# Mutating a nanobody against a bacterial anti-sigma factor antagonist

Target, the anti-sigma factor antagonist: MAEVKYTFSELLVTGKTNPIKLIALEGILDESNADDFAPKIYEVIEQMPNETSVIIDLEKLSYMNSKSIGYIADYYNKVSAKGGKIIIAKPARNVKETLCVVGLDQMIPFTQTLEEAKLQA

Starting nanobody, numbered sequentially along its chain: QVQLQESGGGLVQAGGSLRLSCAASGRTDSTNLMGWFRQAPGKEREFVAAIFISIGATNYADSVKGRFTISRDNAKNTVYLQMNSLKPEDTAVYYCAALTDEGRRRDYWYWGQGTQVTVSS

This is the structural model for those sequences.
Amino acid sequence: MAEVKYTFSELLVTGKTNPIKLIALEGILDESNADDFAPKIYEVIEQMPNETSVIIDLEKLSYMNSKSIGYIADYYNKVSAKGGKIIIAKPARNVKETLCVVGLDQMIPFTQTLEEAKLQA
Amino acid sequence: QVQLQESGGGLVQAGGSLRLSCAASGRTDSTNLMGWFRQAPGKEREFVAAIFISIGATNYADSVKGRFTISRDNAKNTVYLQMNSLKPEDTAVYYCAALTDEGRRRDYWYWGQGTQVTVSS
Repeated sequence: MAEVKYTFSELLVTGKTNPIKLIALEGILDESNADDFAPKIYEVIEQMPNETSVIIDLEKLSYMNSKSIGYIADYYNKVSAKGGKIIIAKPARNVKETLCVVGLDQMIPFTQTLEEAKLQA
Repeated sequence: QVQLQESGGGLVQAGGSLRLSCAASGRTDSTNLMGWFRQAPGKEREFVAAIFISIGATNYADSVKGRFTISRDNAKNTVYLQMNSLKPEDTAVYYCAALTDEGRRRDYWYWGQGTQVTVSS
């Protein structure tokens, strides 16, 4: 079974009512763990106030299967429905390429740094 | 292996509607995404719409949002693209695509043959 490690934290930004939710992922999301992992992100989105932005830091995520990409599209829809923004920071090239093919780059900013992601949140 | 067969293309006047169908056959149990891409003469193939199979989430290119709707009939392994308010710039060959999880952290794209949509002014 592949492993994915995750950290949930909050970033305080001057001038924002709600902290930014930061989700950092490390390892691999594949068919062995994607369905077990996704509910953890849904719970964060469900519990957060309206107009809360989410940054998903993918710097240490080496692989993401097609089902997990579907989950990211759904996270975008749910965060947007609550008036928030979702931003993907530091995706590996292979992960970014797949996300772009399915058009997610038209909706979700991809950034090279966490600082750039904070500015866009 | 997955085989995809498109139908429903044709000639339509601007402002009109068409409904494309894509029937999937073969090994469809590992298909996580089905969608539509299009290619106009002299242009690169571009993303139009996708549906993520297990979760039902959808994604659309900005150029078609509000006009096109992707849907799926699970019982028939068939995906539809309802195209309303068609414009001459929607003229293209429309391709059905499926993204499968082939195991061993490999995802693979299967493509249909394409169906021509021509929108006259």

Nothing here is measured: every structure and every effect on binding is a model's prediction.

## 1. p.Ile55Thr and p.Asn59Thr

My guess, going by the prediction, is that p.Ile55Thr and p.Asn59Thr together strengthen binding. Both sit in the nanobody's CDR2. Ile55 lies against Gly70, Tyr71 and Asp74 on a target helix, and the smaller, more polar threonine keeps Tyr71 and Asp74. Thr59 preserves the asparagine's hydrogen bond to the backbone of target Val102 and also reaches target Met107.

Elsewhere, binder Phe52 gains target Val102, binder Ala57 meets target Ala73, and binder Arg105 forms a backbone hydrogen bond with target Tyr63. The loop may fit more closely, but neither mutation can take the credit alone. This mutant becomes the template, the design on which further mutations are made.

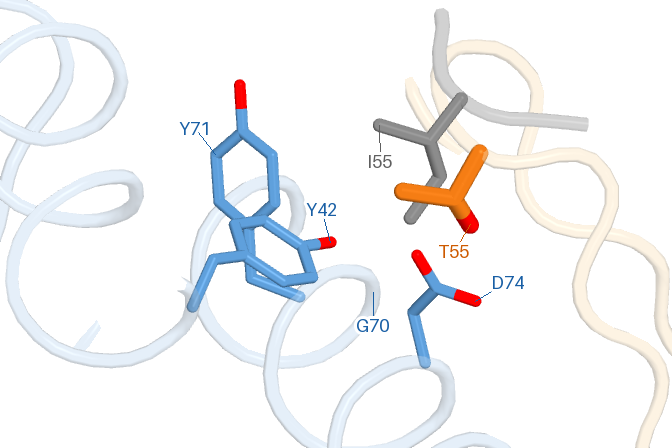
Close-up of p.Ile55Thr, with the old side chain in gray, the new one in orange, and target Tyr42, Gly70, Tyr71 and Asp74 in blue. Throughout, dashed lines are the polar contacts of just the one model drawn; the text counts only contacts that most of the models share.

## 2. p.Ala57Leu

Under p.Ala57Leu, predicted affinity for the target goes down. In CDR2, Ala57 rests against target Ala73. Leucine keeps that contact and extends to target Asn77, but binder Thr55 loses target Tyr71. Although binder Asp107 picks up target Asn65 and Ser66, the extra bulk may nudge CDR2 out of its seat. The template keeps alanine.

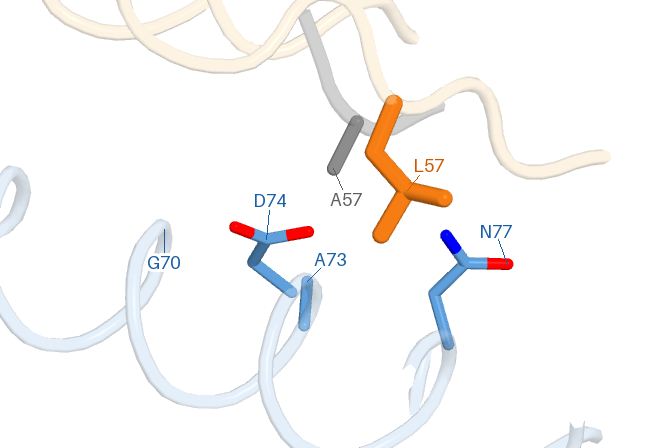
Position 57 under p.Ala57Leu, with target Gly70, Ala73, Asp74 and Asn77.

## 3. p.Phe52Met

The model's output for p.Phe52Met is impaired binding to the target. The CDR2 ring of Phe52 spans target Ile69, Gly70, Ala73 and Val102, whereas methionine reaches only Gly70 and Ala73. Glycine and alanine leave a shallow place on a helix, and a flat ring probably covers it and its hydrophobic rim better than a flexible chain does. Phe52 stays.

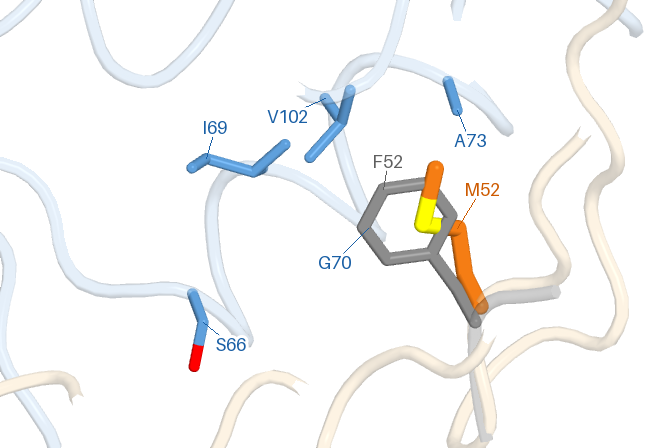
The p.Phe52Met mutation beside target Ser66, Ile69, Gly70, Ala73 and Val102.

## 4. p.Phe52Leu and p.Ala57Ile

From the prediction, I expect that p.Phe52Leu with p.Ala57Ile greatly weakens binding. The nanobody shifts on the target. Leu52 leaves the ring's patch for target Lys67 and Tyr71, while Ile57 trades target Ala73 for Tyr71 and Asp74.

Binder Thr59 now touches target Ala73 but loses its hydrogen bond to the Val102 backbone. Binder Leu33 and Thr55 part from target Val102 and Asp74, respectively. This mutant cannot tell us which mutation drives the shift, and neither is kept.

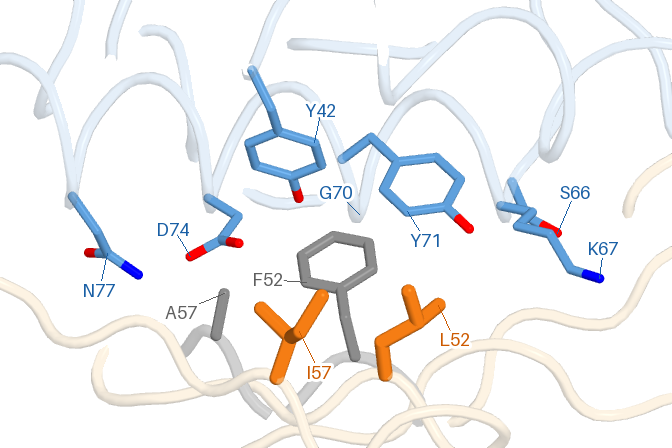
The p.Phe52Leu and p.Ala57Ile pair with target Tyr42, Ser66, Lys67, Gly70, Tyr71, Asp74 and Asn77.

## 5. p.Phe52Tyr

Under p.Phe52Tyr, modelled affinity drops. Tyrosine touches the same target residues as phenylalanine (Ile69, Gly70, Ala73 and Val102), so the contacts do not explain the loss. One possibility is that the added hydroxyl gives up water in a nonpolar spot without finding a hydrogen-bond partner. The template is unchanged.

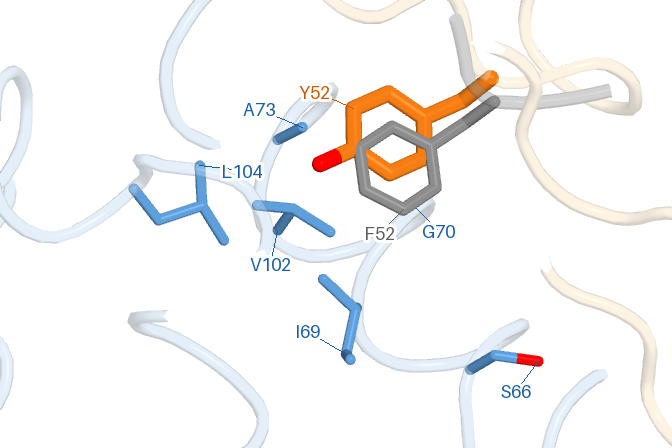
The p.Phe52Tyr mutation among target Ser66, Ile69, Gly70, Ala73, Val102 and Leu104.

## 6. p.Thr55Asn

For p.Thr55Asn, the model returns essentially unaltered binding. Thr55 lies against target Tyr71 and Asp74. Asparagine keeps Asp74, gives up Tyr71 and hydrogen-bonds to the backbone of target Gly70. The gain and loss may cancel, suggesting that either small polar residue suits this CDR2 position. Thr55 remains in the template.

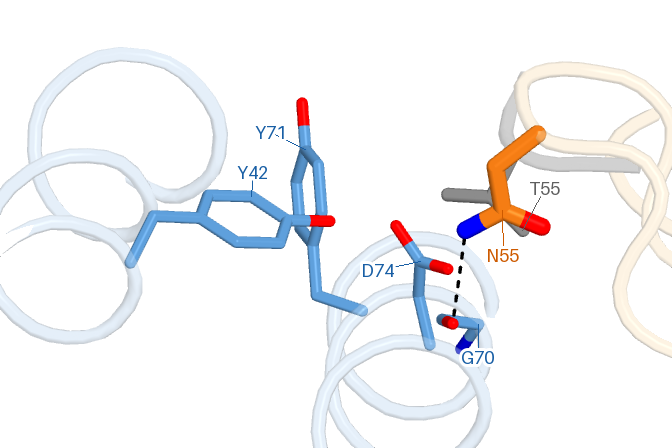
Position 55 under p.Thr55Asn, with target Tyr42, Gly70, Tyr71 and Asp74.

## 7. p.Trp109Ile

My reading of the prediction is that p.Trp109Ile weakens binding. In CDR3, Trp109 covers target Val101 and Val102, while isoleucine only grazes Val101. Hydrogen bonds from the same loop also disappear: the binder Arg105 backbone to target Tyr63, and binder Asp107 to the target Ser66 backbone. The broad indole ring probably both buries the valines and steadies CDR3. Trp109 is retained.

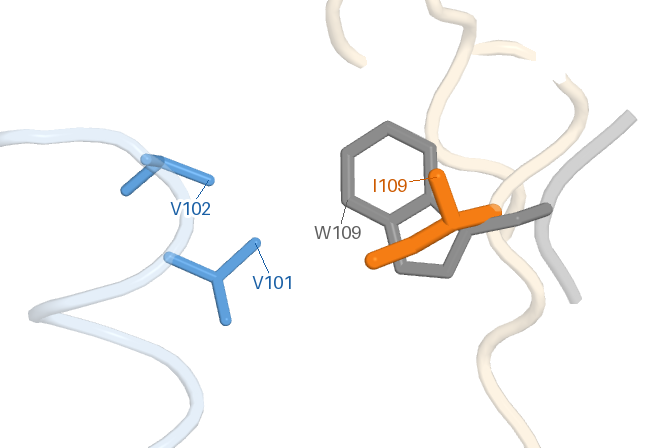
The p.Trp109Ile mutation next to target Val101 and Val102.

## 8. p.Phe52Leu

Under p.Phe52Leu alone, computed affinity falls sharply. Leucine keeps target Gly70 but loses Ile69, Ala73 and Val102. This mutation is therefore enough for a large loss without the p.Ala57Ile that accompanies it in mutant 4. Leucine is hydrophobic, so what it lacks is presumably the ring's reach and flat shape. It is discarded.

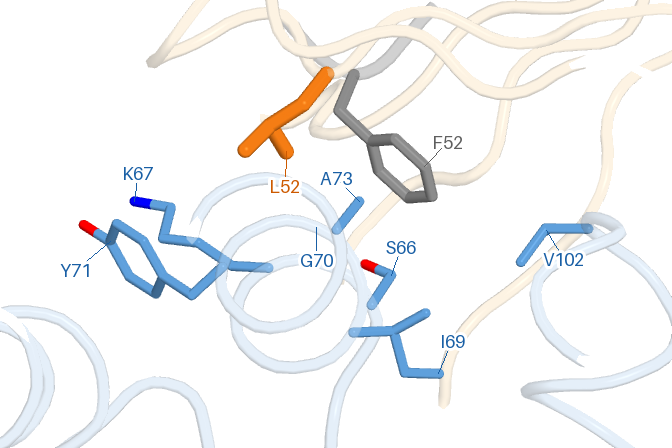
The p.Phe52Leu mutation with target Ser66, Lys67, Ile69, Gly70, Tyr71, Ala73 and Val102.

## 9. p.Phe52Asp

The model's output for p.Phe52Asp is severely impaired binding. Of the ring's target partners, aspartate retains only Gly70. Its neighbors rearrange: binder Leu33 moves from target Val102 to Ile69, and binder Ala50 meets Val102. Binder Asp107 also gains a hydrogen bond to target Ser66. These changes seem unable to offset a short, charged side chain facing a nonpolar patch, and Phe52 stays.

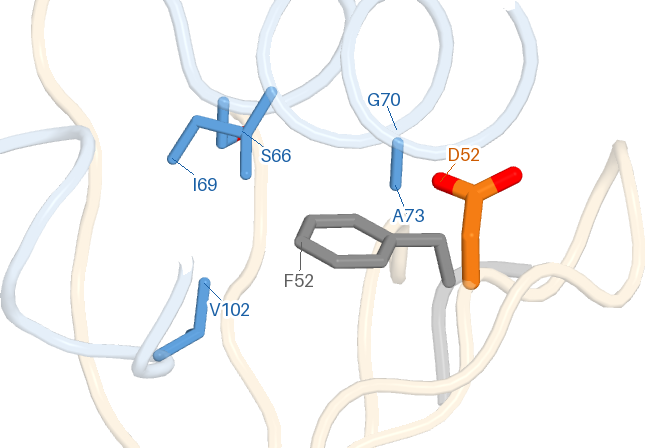
The p.Phe52Asp mutation facing target Ser66, Ile69, Gly70, Ala73 and Val102.

## 10. p.Arg104Asp

Going by the model, my guess is that p.Arg104Asp strengthens binding. Neither residue at this CDR3 position makes lasting contact with the target. Binder Asp107 gains a contact with target Ser66, but so it does in mutants 2, 3 and 6, none of which improves. The contacts thus leave the gain unexplained. Reversing a charge beside binder Arg105 and Arg106 might reduce repulsion within the loop. This mutant is the new template.

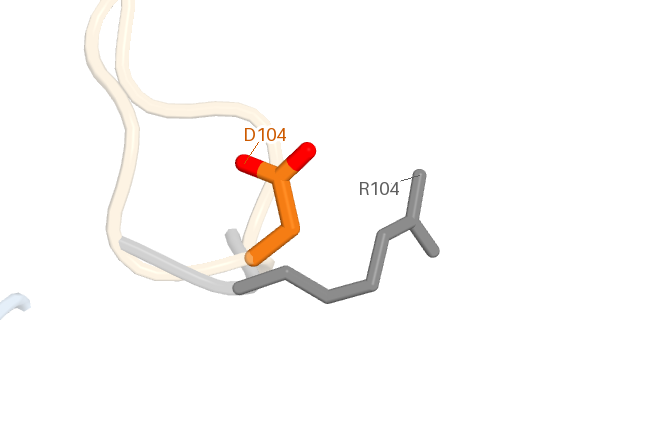
Close-up of p.Arg104Asp, with no target residue near enough to be drawn.

## 11. p.Ser54Tyr

Under p.Ser54Tyr, predicted affinity holds about steady. Ser54 in CDR2 just brushes target Lys67, and tyrosine lies more fully against it. A flexible lysine may offer too little firm surface to reward the ring, so more contact need not mean a better design. The template keeps serine.

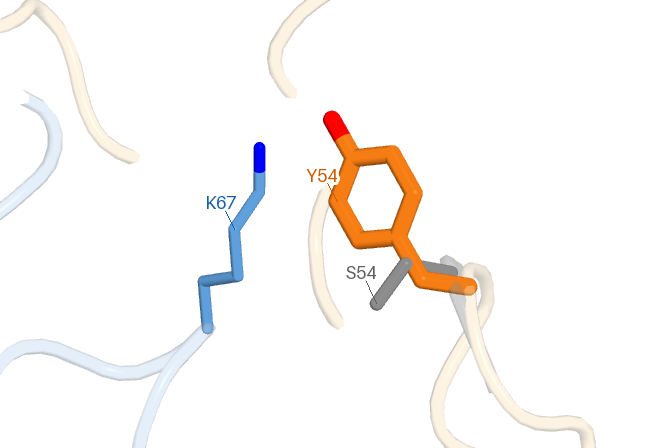
The p.Ser54Tyr mutation alongside target Lys67.

## 12. p.Asp107Glu

For p.Asp107Glu, the model predicts improved binding. Asp107 in CDR3 hydrogen-bonds to target Tyr63 and to both the side chain and backbone of target Ser66. Glutamate keeps the Ser66 bonds, lets go of Tyr63 and lies against Asn65 as well as Ser66. With the charge unchanged, the extra methylene plausibly lets the carboxylate settle more comfortably where the target's loop enters the helix. The mutation joins the template.

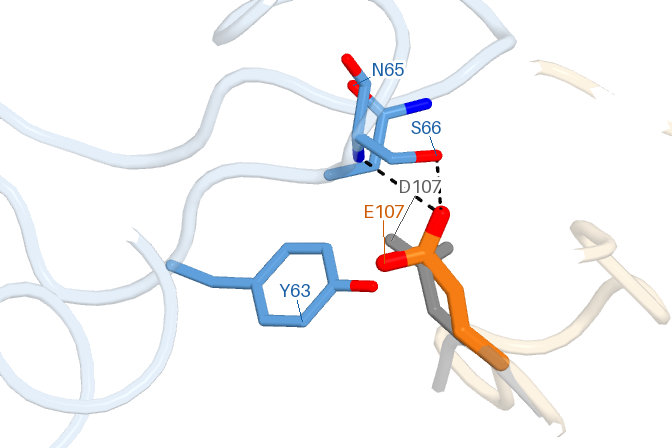
The p.Asp107Glu mutation with target Tyr63, Asn65 and Ser66.

## 13. p.Arg106Gly

On the model's evidence, I expect that p.Arg106Gly weakens binding. Arg106 only skims target Tyr63, and glycine makes no lasting contact, so the larger changes fall on its CDR3 neighbors. Binder Arg105 loses target Ile28 and its salt bridge to target Asp30. Binder Asp101 loses its hydrogen bond to target Asn65 and presses against target Glu31, a like charge. Glycine's flexibility probably loosens the loop that positions them. Arg106 is kept.

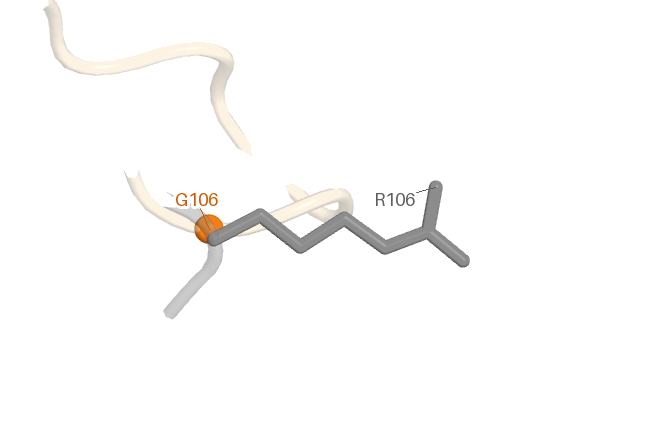
Close-up of p.Arg106Gly, where no target residue lies close enough to appear.

## 14. p.Phe52Tyr

Under p.Phe52Tyr, now on the template carrying Asp104 and Glu107, predicted affinity drops steeply. The ring keeps target Ile69, Gly70 and Ala73 but loses Val102. Binder Thr55 loses the hydrogen bond it makes in this template to the target Gly70 backbone, and binder Thr59 and Asp62 part from target Gly103 and Gln106, respectively. Binder Glu107 gains a hydrogen bond to target Tyr63, without making up the difference. As in mutant 5, the hydroxyl seems poorly accommodated, and Phe52 remains.

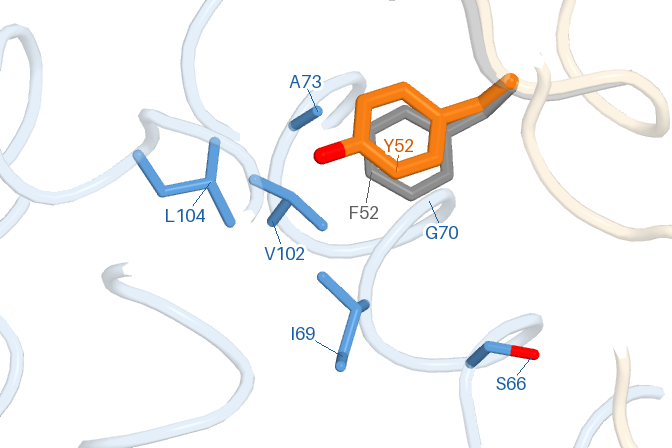
The p.Phe52Tyr mutation with target Ser66, Ile69, Gly70, Ala73, Val102 and Leu104.

## 15. p.Asn32Ile

The model's output for p.Asn32Ile is strongly impaired binding. In CDR1, Asn32 touches target Ser66 and Lys67 and hydrogen-bonds to Ser66. Isoleucine keeps the touch but cannot make that bond. Binder Leu99 also loses target Ser66, binder Thr59 loses target Gly103, and binder Thr55 loses its bond to the target Gly70 backbone. The amide appears to help align the wider interface, and the template keeps it.

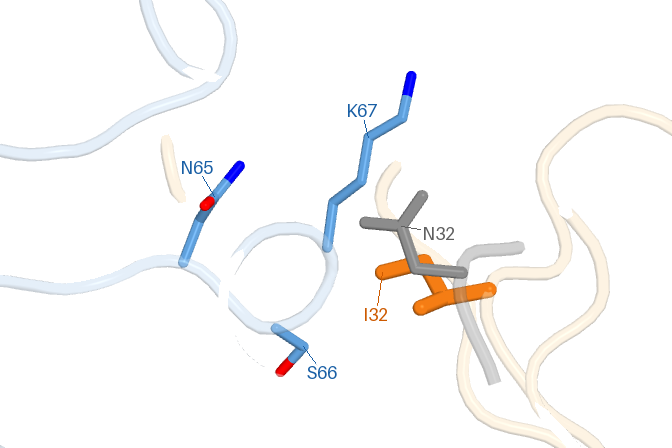
The p.Asn32Ile mutation beside target Asn65, Ser66 and Lys67.

## What this target wants from a binder

The best design is mutant 12, which carries p.Ile55Thr, p.Asn59Thr, p.Arg104Asp and p.Asp107Glu. It is predicted to bind far better than the starting nanobody, with a confidently modelled interface.

Final sequence: QVQLQESGGGLVQAGGSLRLSCAASGRTDSTNLMGWFRQAPGKEREFVAAIFISTGATTYADSVKGRFTISRDNAKNTVYLQMNSLKPEDTAVYYCAALTDEGDRREYWYWGQGTQVTVSS

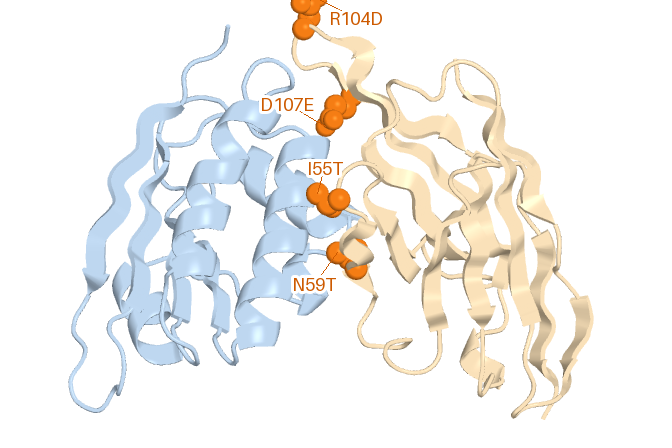
The whole final complex, with the target in pale blue, the binder in pale orange and the side chains that differ from the start as orange spheres.

The predictions favor aromatic cover for the target's nonpolar surface. Binder Phe52 spans target Ile69, Gly70, Ala73 and Val102, and it outperforms methionine, leucine, aspartate and tyrosine. Binder Trp109 covers target Val101 and Val102, with binder Leu33 and framework Phe47 also meeting Val102.

Around target Ser66, they favor hydrogen-bonding side chains: asparagine at binder position 32, and glutamate over aspartate at 107. In the rest of CDR2, they favor compact residues, with threonine or asparagine at 55, alanine at 57 and threonine at 59, although Thr59 is only tested alongside Thr55.

In CDR3, they favor aspartate over arginine at 104 and an undisturbed loop that holds Arg105 against target Asp30. The changes they argue against are replacing either ring, adding bulk at 57, putting a hydrophobic residue in place of Asn32, and introducing glycine at 106.